# Shaping a minibinder against FabZ

The surface this binder covers on FabZ, the 3-hydroxyacyl-[acyl-carrier-protein] dehydratase of Chryseobacterium, combines strands that offer backbone hydrogen bonds with helices and loops bearing nonpolar patches and scattered charges. The binder has 69 residues, arranged as three helices joined by loops.

Target sequence: MELKEENLINIHHFLPHRNPMLMADYILELTPEKVVTSFEITPDNIFVHNNQFVEAGLIEHSAQTSSSILGQSFFENPESNTKVIGFITNIKKIEVFRLPQVGDKIISKASLISQYENICNIFCETFLDDQLLIRTQISLFIQEIES

Starting binder: DEKARLKKQLKIAKKQLKENLKRLEEGGRFFFFSAVIQYIEAKLNGKSIDFSFDKEEYNKIIKEVLEEE

Modelled complex:
Amino acid sequence: MELKEENLINIHHFLPHRNPMLMADYILELTPEKVVTSFEITPDNIFVHNNQFVEAGLIEHSAQTSSSILGQSFFENPESNTKVIGFITNIKKIEVFRLPQVGDKIISKASLISQYENICNIFCETFLDDQLLIRTQISLFIQEIES
Amino acid sequence: DEKARLKKQLKIAKKQLKENLKRLEEGGRFFFFSAVIQYIEAKLNGKSIDFSFDKEEYNKIIKEVLEEE
């Protein structure tokens, strides 16, 4: 499956996060079970220190990427009055291999591993070109609240 | 130095969480916690960053954020 960069979707339509805490720019690919995002590291990013995007930033970027895979079903029903709250129940197997720098454009790929009731397990990897930067496994609990 | 930076980042993240909660109360449909809050609190408290979390811990964080002013 190829990434098609000409089909960029601004991720803020799928996430409630806003600057200075928005840590992803575009969705490059989106299916019910997979999402690919891009993010450019800018010098004014709150997680930039000594020209590097630090581990905390990579963790937040990974979580935002992973969360967007689950948000699409709720955007498909725009007339629903149901509110949705997402909780991170678990972050496992955090492996940070390298930190990107200001000016780098990082690509994340998140895949739904399993889903049981309201708990979703997601595997996320982030790349700079072909170089793996971080790998995580994130579990989310999705709670619907009716108004 | 690192602790000071983490505390500053945590404050910004908690402020954003409070703003997101307000938007949800004002008719918003969608809310997610920022993962970095859990990560930074684990780092500051010397806890493992490979953690499991429960609903009462989330409720405690929400209560703390809403009471900060």

Every structure and every effect on binding described here comes from computational prediction, not from measurement. Each variant is built on the best design so far, called the baseline, and compared with it.

## 1. Proline at position 29

What does R29->P do in the binder's first loop? It is predicted to be harmless but no better, so the baseline stays.

The arginine hydrogen-bonds to the target's backbone at F74, N77, P78, S80 and T82, and its own backbone pairs with target V84. Proline gives all this up and only grazes target K83 and V84. New contacts from binder N20 to target P16 and from binder F30 to target F74 may compensate, or the arginine's network may be worth less than it appears.

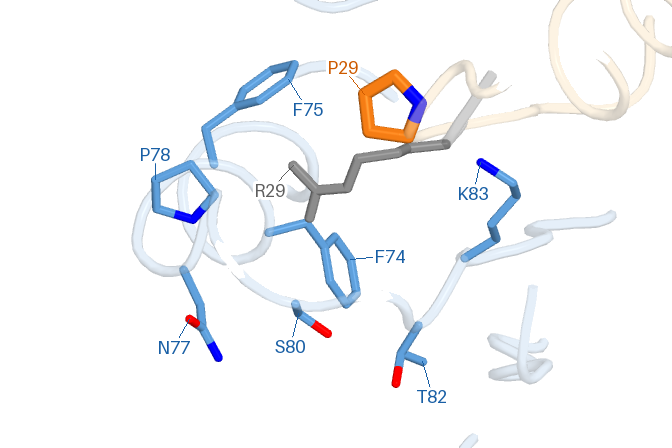
R29->P near target F74, N77, P78, S80 and T82, with the old side chain gray, the new one orange and target residues blue. These views use one predicted model apiece and draw its polar contacts as dashes; the discussion ignores those that don't recur across predictions.

## 2. Tyrosine at position 50

How does D50->Y fare in the second loop? The score is essentially unchanged, and aspartate is retained.

Aspartate rests against target K92 and hydrogen-bonds to the backbone of K93. Tyrosine exchanges that bond for broader contact along target I91, K92 and K93, apparently an even trade.

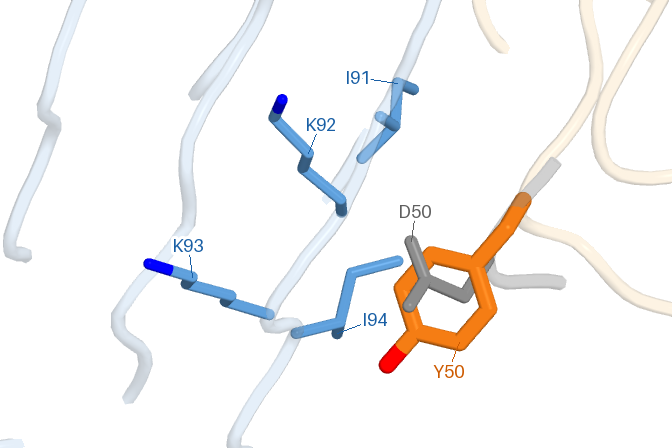
D50->Y beside target I91, K92, K93 and I94.

## 3. Positions 5, 28 and 38

What follows from R5->Y + G28->T + Q38->R, in the first helix, first loop and second helix? The result is a predicted loss, and the baseline stands.

Tyrosine keeps the contact with target H49 and adds a hydrogen bond to the backbone of I46. However, threonine loses glycine's backbone bond to target K83, and arginine at 38 finds no lasting partner where glutamine both touched and bonded to target I88. Either loss could matter, but this variant cannot separate them.

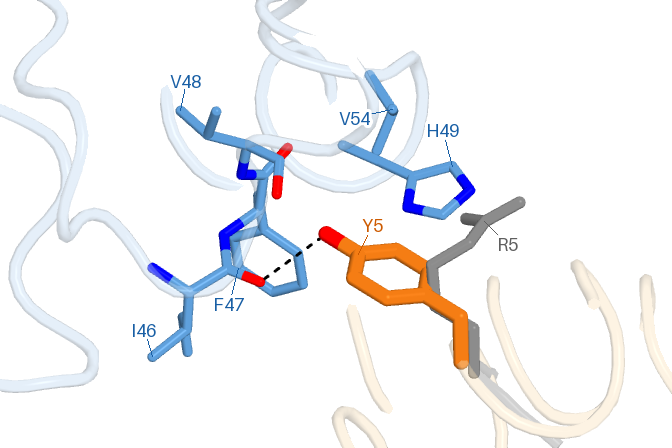
R5->Y near target I46, F47 and H49.

## 4. Three tryptophans

How does the interface respond to G28->W + A35->W + F51->W, spread over both loops and the second helix? This variant is inferior by the score and is dropped.

Each ring finds target partners: W28 meets L15 and P16, W35 meets I59, I88 and I91, and W51 lies along I88 through I91. Yet the binder's backbone bonds to target K83 and I91 disappear, and binder F32 leaves target P16 and I142. The added bulk plausibly displaces interactions worth more than those it creates.

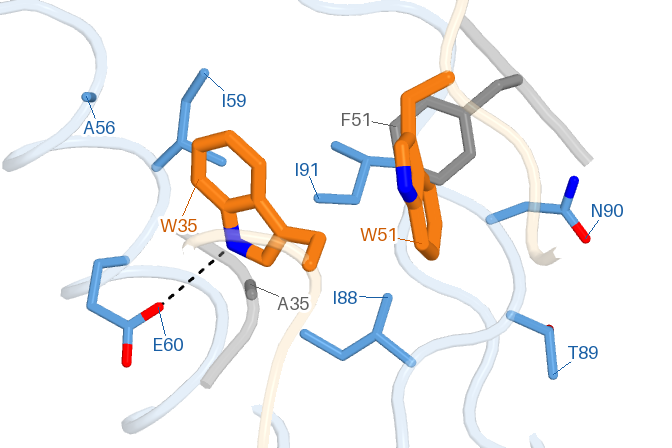
A35->W + F51->W among target I59, E60 and I88 through I91.

## 5. Arginine at position 13

What happens with A13->R in the first helix? The predicted loss is large, so alanine stays.

Alanine's methyl group sits against target M21. With arginine, the binder can no longer be placed reliably, leaving no new contacts to interpret. A reasonable inference is that a long, charged side chain does not fit this close, nonpolar contact.

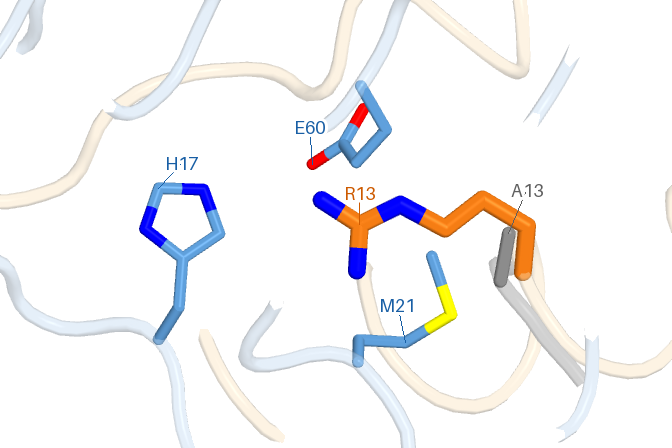
A13->R with target H17, M21 and E60.

## 6. Positions 5, 31 and 59

Does R5->Q + F31->G + N59->E, in the first helix, first loop and third helix, shift the prediction? It comes out about level, and the baseline is kept.

Glutamine still touches target H49, and neither residue at 59 has a steady partner. Glycine loses the ring's contact with target I85 but preserves the backbone pairing with V84 and G86, suggesting that the main chain matters most at 31. Binder Q16 and N20 also gain contacts with target R18 and P16, respectively, which could mask a cost.

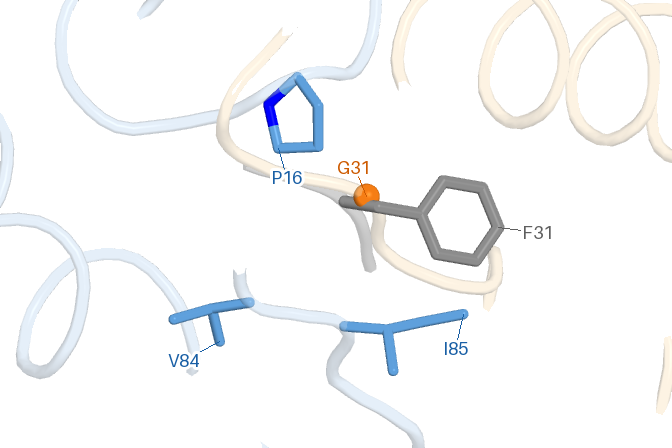
F31->G beside target P16, V84 and I85.

## 7. Positions 27, 52 and 55

What comes of G27->Q + S52->N + K55->Y, at the end of the first helix, in the second loop and in the third helix? The combination is predicted to be very harmful and is discarded.

In the baseline, G27 only brushes target K83, S52 skims target T89 and N90, and K55 has no stable contact. The variant has no dependable bound arrangement, and these sparse contacts do not explain why. Glycine can adopt backbone angles useful for ending a helix, so a disturbed fold is one possibility.

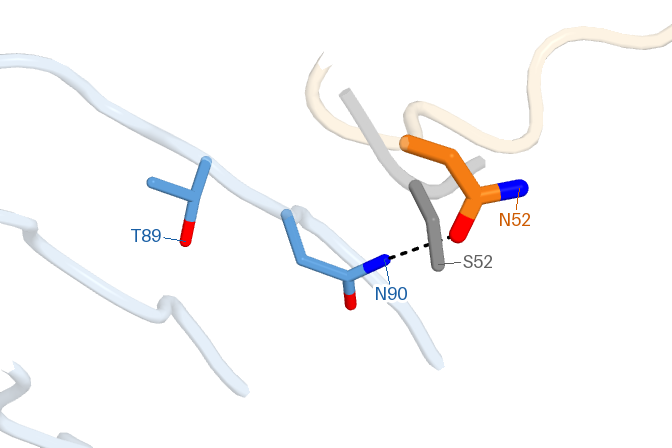
S52->N next to target T89 and N90.

## 8. Three amide side chains

Where does G27->Q + F32->Q + Y39->N lead, changing the first helix, first loop and second helix? It is far inferior by the score, and none of it is kept.

Binder F32 normally touches target P16, S67, G86 and I142, while Y39 lies against target E55, A56 and I59 and hydrogen-bonds to E55. No trustworthy placement emerges after the changes. Replacing both rings with amides removes much nonpolar surface, but G27->Q also appears in the previous variant and could contribute to both losses.

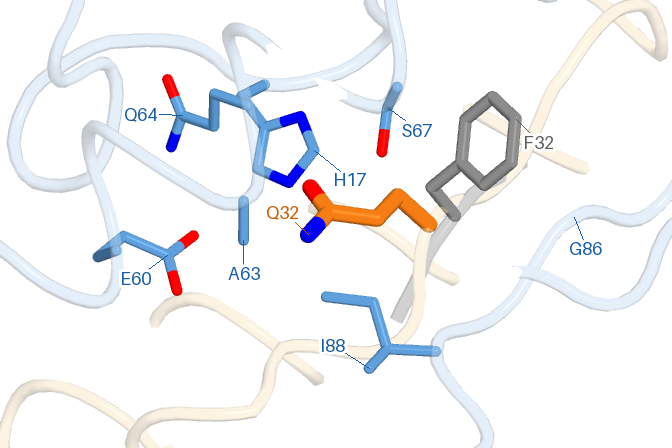
F32->Q among target H17, S67, G86 and I88.

## 9. Glutamate at position 50

Does lengthening the second loop's acid with D50->E matter? Predicted binding hardly moves, and the baseline remains.

Glutamate keeps the contact with target K92 but loses the bond to K93. Elsewhere, binder R5 gains a hydrogen bond to target H49 as binder R23 loses one to target P16. With aspartate, tyrosine and glutamate performing alike, position 50 seems permissive.

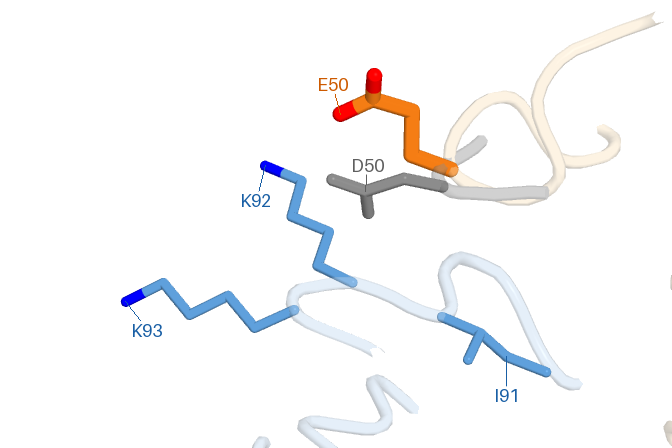
D50->E beside target I91, K92 and K93.

## 10. Glutamine at position 20

And what of lengthening an amide in the first helix, with N20->Q? This is a predicted gain, and the variant becomes the baseline.

Asparagine scarcely reaches target P16 and H17, whereas glutamine, one methylene longer, settles against P16. Binder Q16 also gains contact with target R18, including a hydrogen bond to its backbone, and binder F30 meets target F74. The extra reach probably helps seat the helix against this target loop.

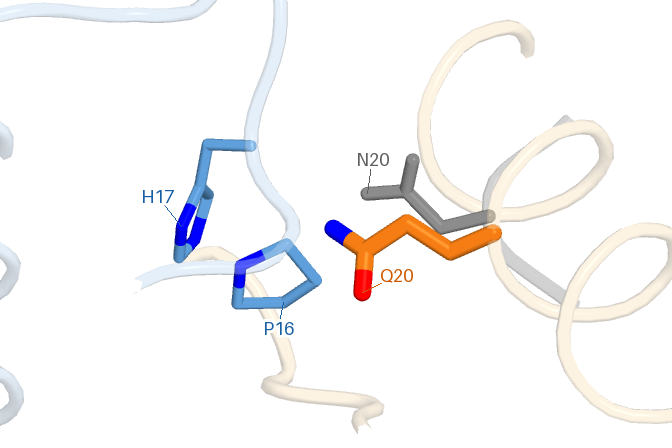
N20->Q facing target P16 and H17.

## 11. Positions 31, 53 and 55

What is the effect of F31->V + F53->W + K55->V, in the two loops and the third helix? The set is predicted to be helpful, and all three changes are carried forward.

V31 preserves the backbone pairing with target V84 and G86, though not the contact with I85, and W53 preserves the pairing with target T89. V55 reaches target F87, where lysine had no steady partner, and the backbone of binder F32 gains a bond to target H17. Valine against an aromatic ring is a plausible source of the gain, but no change is tested alone.

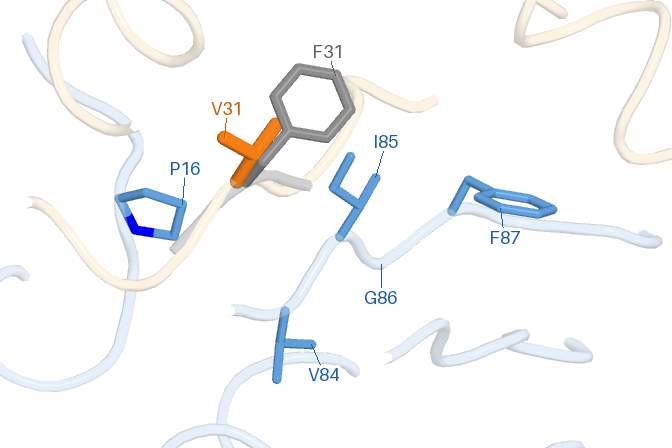
F31->V near target P16 and V84 through F87.

## 12. Positions 9, 16 and 53

How does Q9->L + Q16->Y + W53->R, in the first helix and second loop, compare? It is inferior by the score, leaving the baseline in place.

Leucine touches target I46 and F47 but cannot make glutamine's hydrogen bond to the I46 backbone. Tyrosine keeps the bond to target R18 and the contact with M21, while no longer resting against H17 and R18. Arginine retains the backbone pairing with target T89. Despite new contacts elsewhere, binder I12 and A13 both leave target M21, and I12 also leaves I46, suggesting a less well seated first helix.

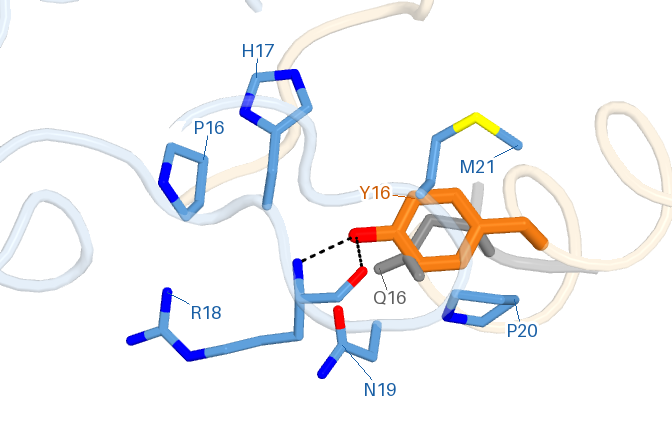
Q16->Y along the target loop from P16 to M21.

## 13. Asparagine at position 31

What does V31->N do in the first loop? It is predicted to be harmful, so valine stays.

Both residues pair with the backbone of target V84 and G86, so the contacts do not explain the difference. Valine favors an extended backbone more than asparagine does, but glycine's earlier tolerance makes that an incomplete account. A polar amide may also be costly beside the nonpolar target I85.

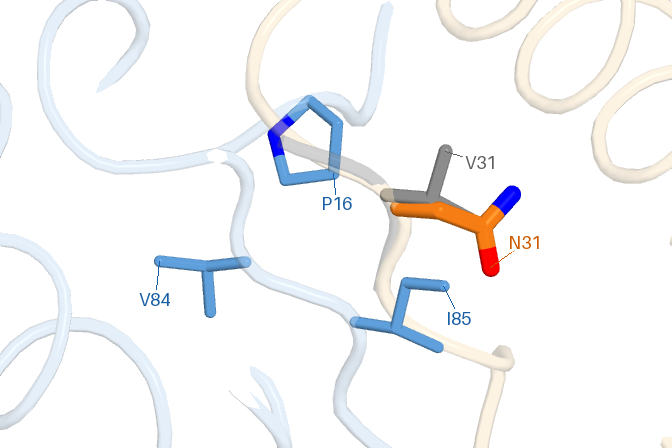
V31->N beside target P16, V84 and I85.

## 14. Positions 30, 38 and 58

What results from F30->P + Q38->L + Y58->Q, in the first loop and the second and third helices? The variant is superior by the score and becomes the baseline.

Proline lies against target F74 and F75, whereas phenylalanine touched L15, P16 and V84. Leucine gives up a hydrogen bond but stays against target I88, a good nonpolar match. Glutamine at 58 keeps tyrosine's contact with target F87 and its bond to the I88 backbone.

Binder F32 and V55 gain contacts with target G71 and F141, respectively. Meanwhile binder L24 and R29 lose hydrogen bonds, and R29 approaches the similarly charged target R18. Better nonpolar fit may outweigh these costs, though the credit belongs to the set.

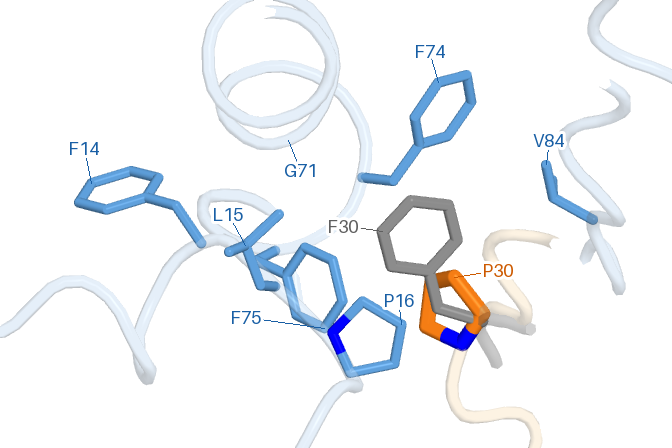
F30->P among target L15, P16, F74, F75 and V84.

## 15. Tyrosine at position 36

How does V36->Y fare in the second helix? It brings a large predicted loss, and valine is retained.

Both residues touch target F47, A56 and E60 and bond to E60 through their backbone. The only contact lost is that of binder Y39 resting against target E55, which seems too little to explain the drop. The larger ring may crowd a space suited to valine.

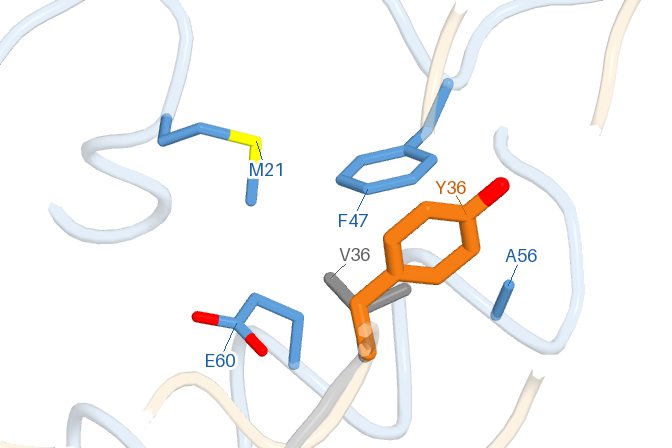
V36->Y with target M21, F47, A56 and E60.

## 16. Positions 9, 24 and 49

What does Q9->M + L24->F + I49->K do to the first helix and second loop? It is predicted to be harmless, with no advantage, so the baseline holds.

Methionine keeps the contact with target F47 without the bond to I46, and phenylalanine touches target K83 and I85 as leucine did. Lysine lets go of target I94, but binder F51 takes up that contact, while binder D50 and W53 gain interactions with target K93 and N90. Neighbors appear to compensate.

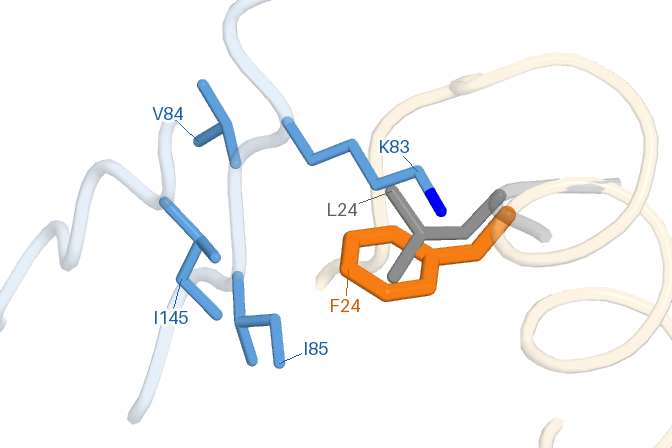
L24->F near target K83, V84, I85 and I145.

## What this target wants from a binder

The best design is variant 14, far superior to the start by the score and with a confidently predicted interface. It carries N20->Q + F30->P + F31->V + Q38->L + F53->W + K55->V + Y58->Q.

Final binder: DEKARLKKQLKIAKKQLKEQLKRLEEGGRPVFFSAVILYIEAKLNGKSIDFSWDVEEQNKIIKEVLEEE

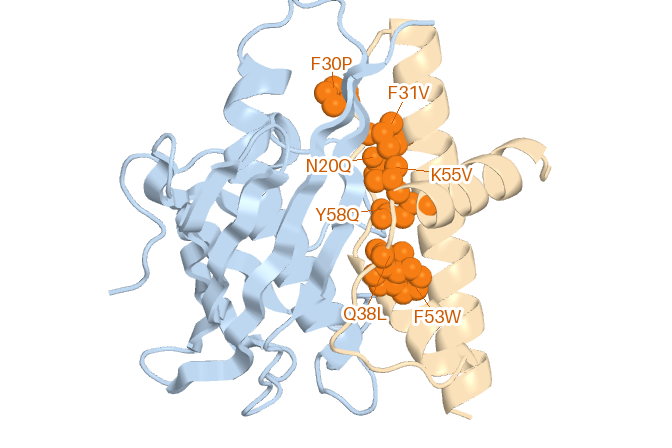
The final complex, with the target pale blue, the binder pale orange and side chains that differ from the start as orange spheres.

The predictions favor a binder whose loops pair with the target's strands: binder 31 and 33 with the stretch from V84 to G86, 51 with I91, and 53 with T89. Around this framework they favor nonpolar contact, with binder P30 against target F74 and F75, F32 beside P16 and G71, L38 against I88, and V55 against F87 and F141. Binder Y39 and Q58 add hydrogen bonds to target E55 and I88. Support for these side chains comes from grouped changes, so their individual worth is uncertain.

Single changes give firmer guidance. The predictions prefer a small residue at 13 against target M21, glutamine's reach at 20 toward target P16, valine over asparagine at 31, and compact valine at 36 beside target F47, A56 and E60. Positions 29 and 50 tolerate the alternatives tried.

They disfavor arginine at 13 and tyrosine at 36, along with combinations that replace G27 or G28, strip the rings from 32 and 39, or draw binder I12 and A13 away from target M21. On this surface, a larger side chain with more contacts is no assurance of better predicted binding.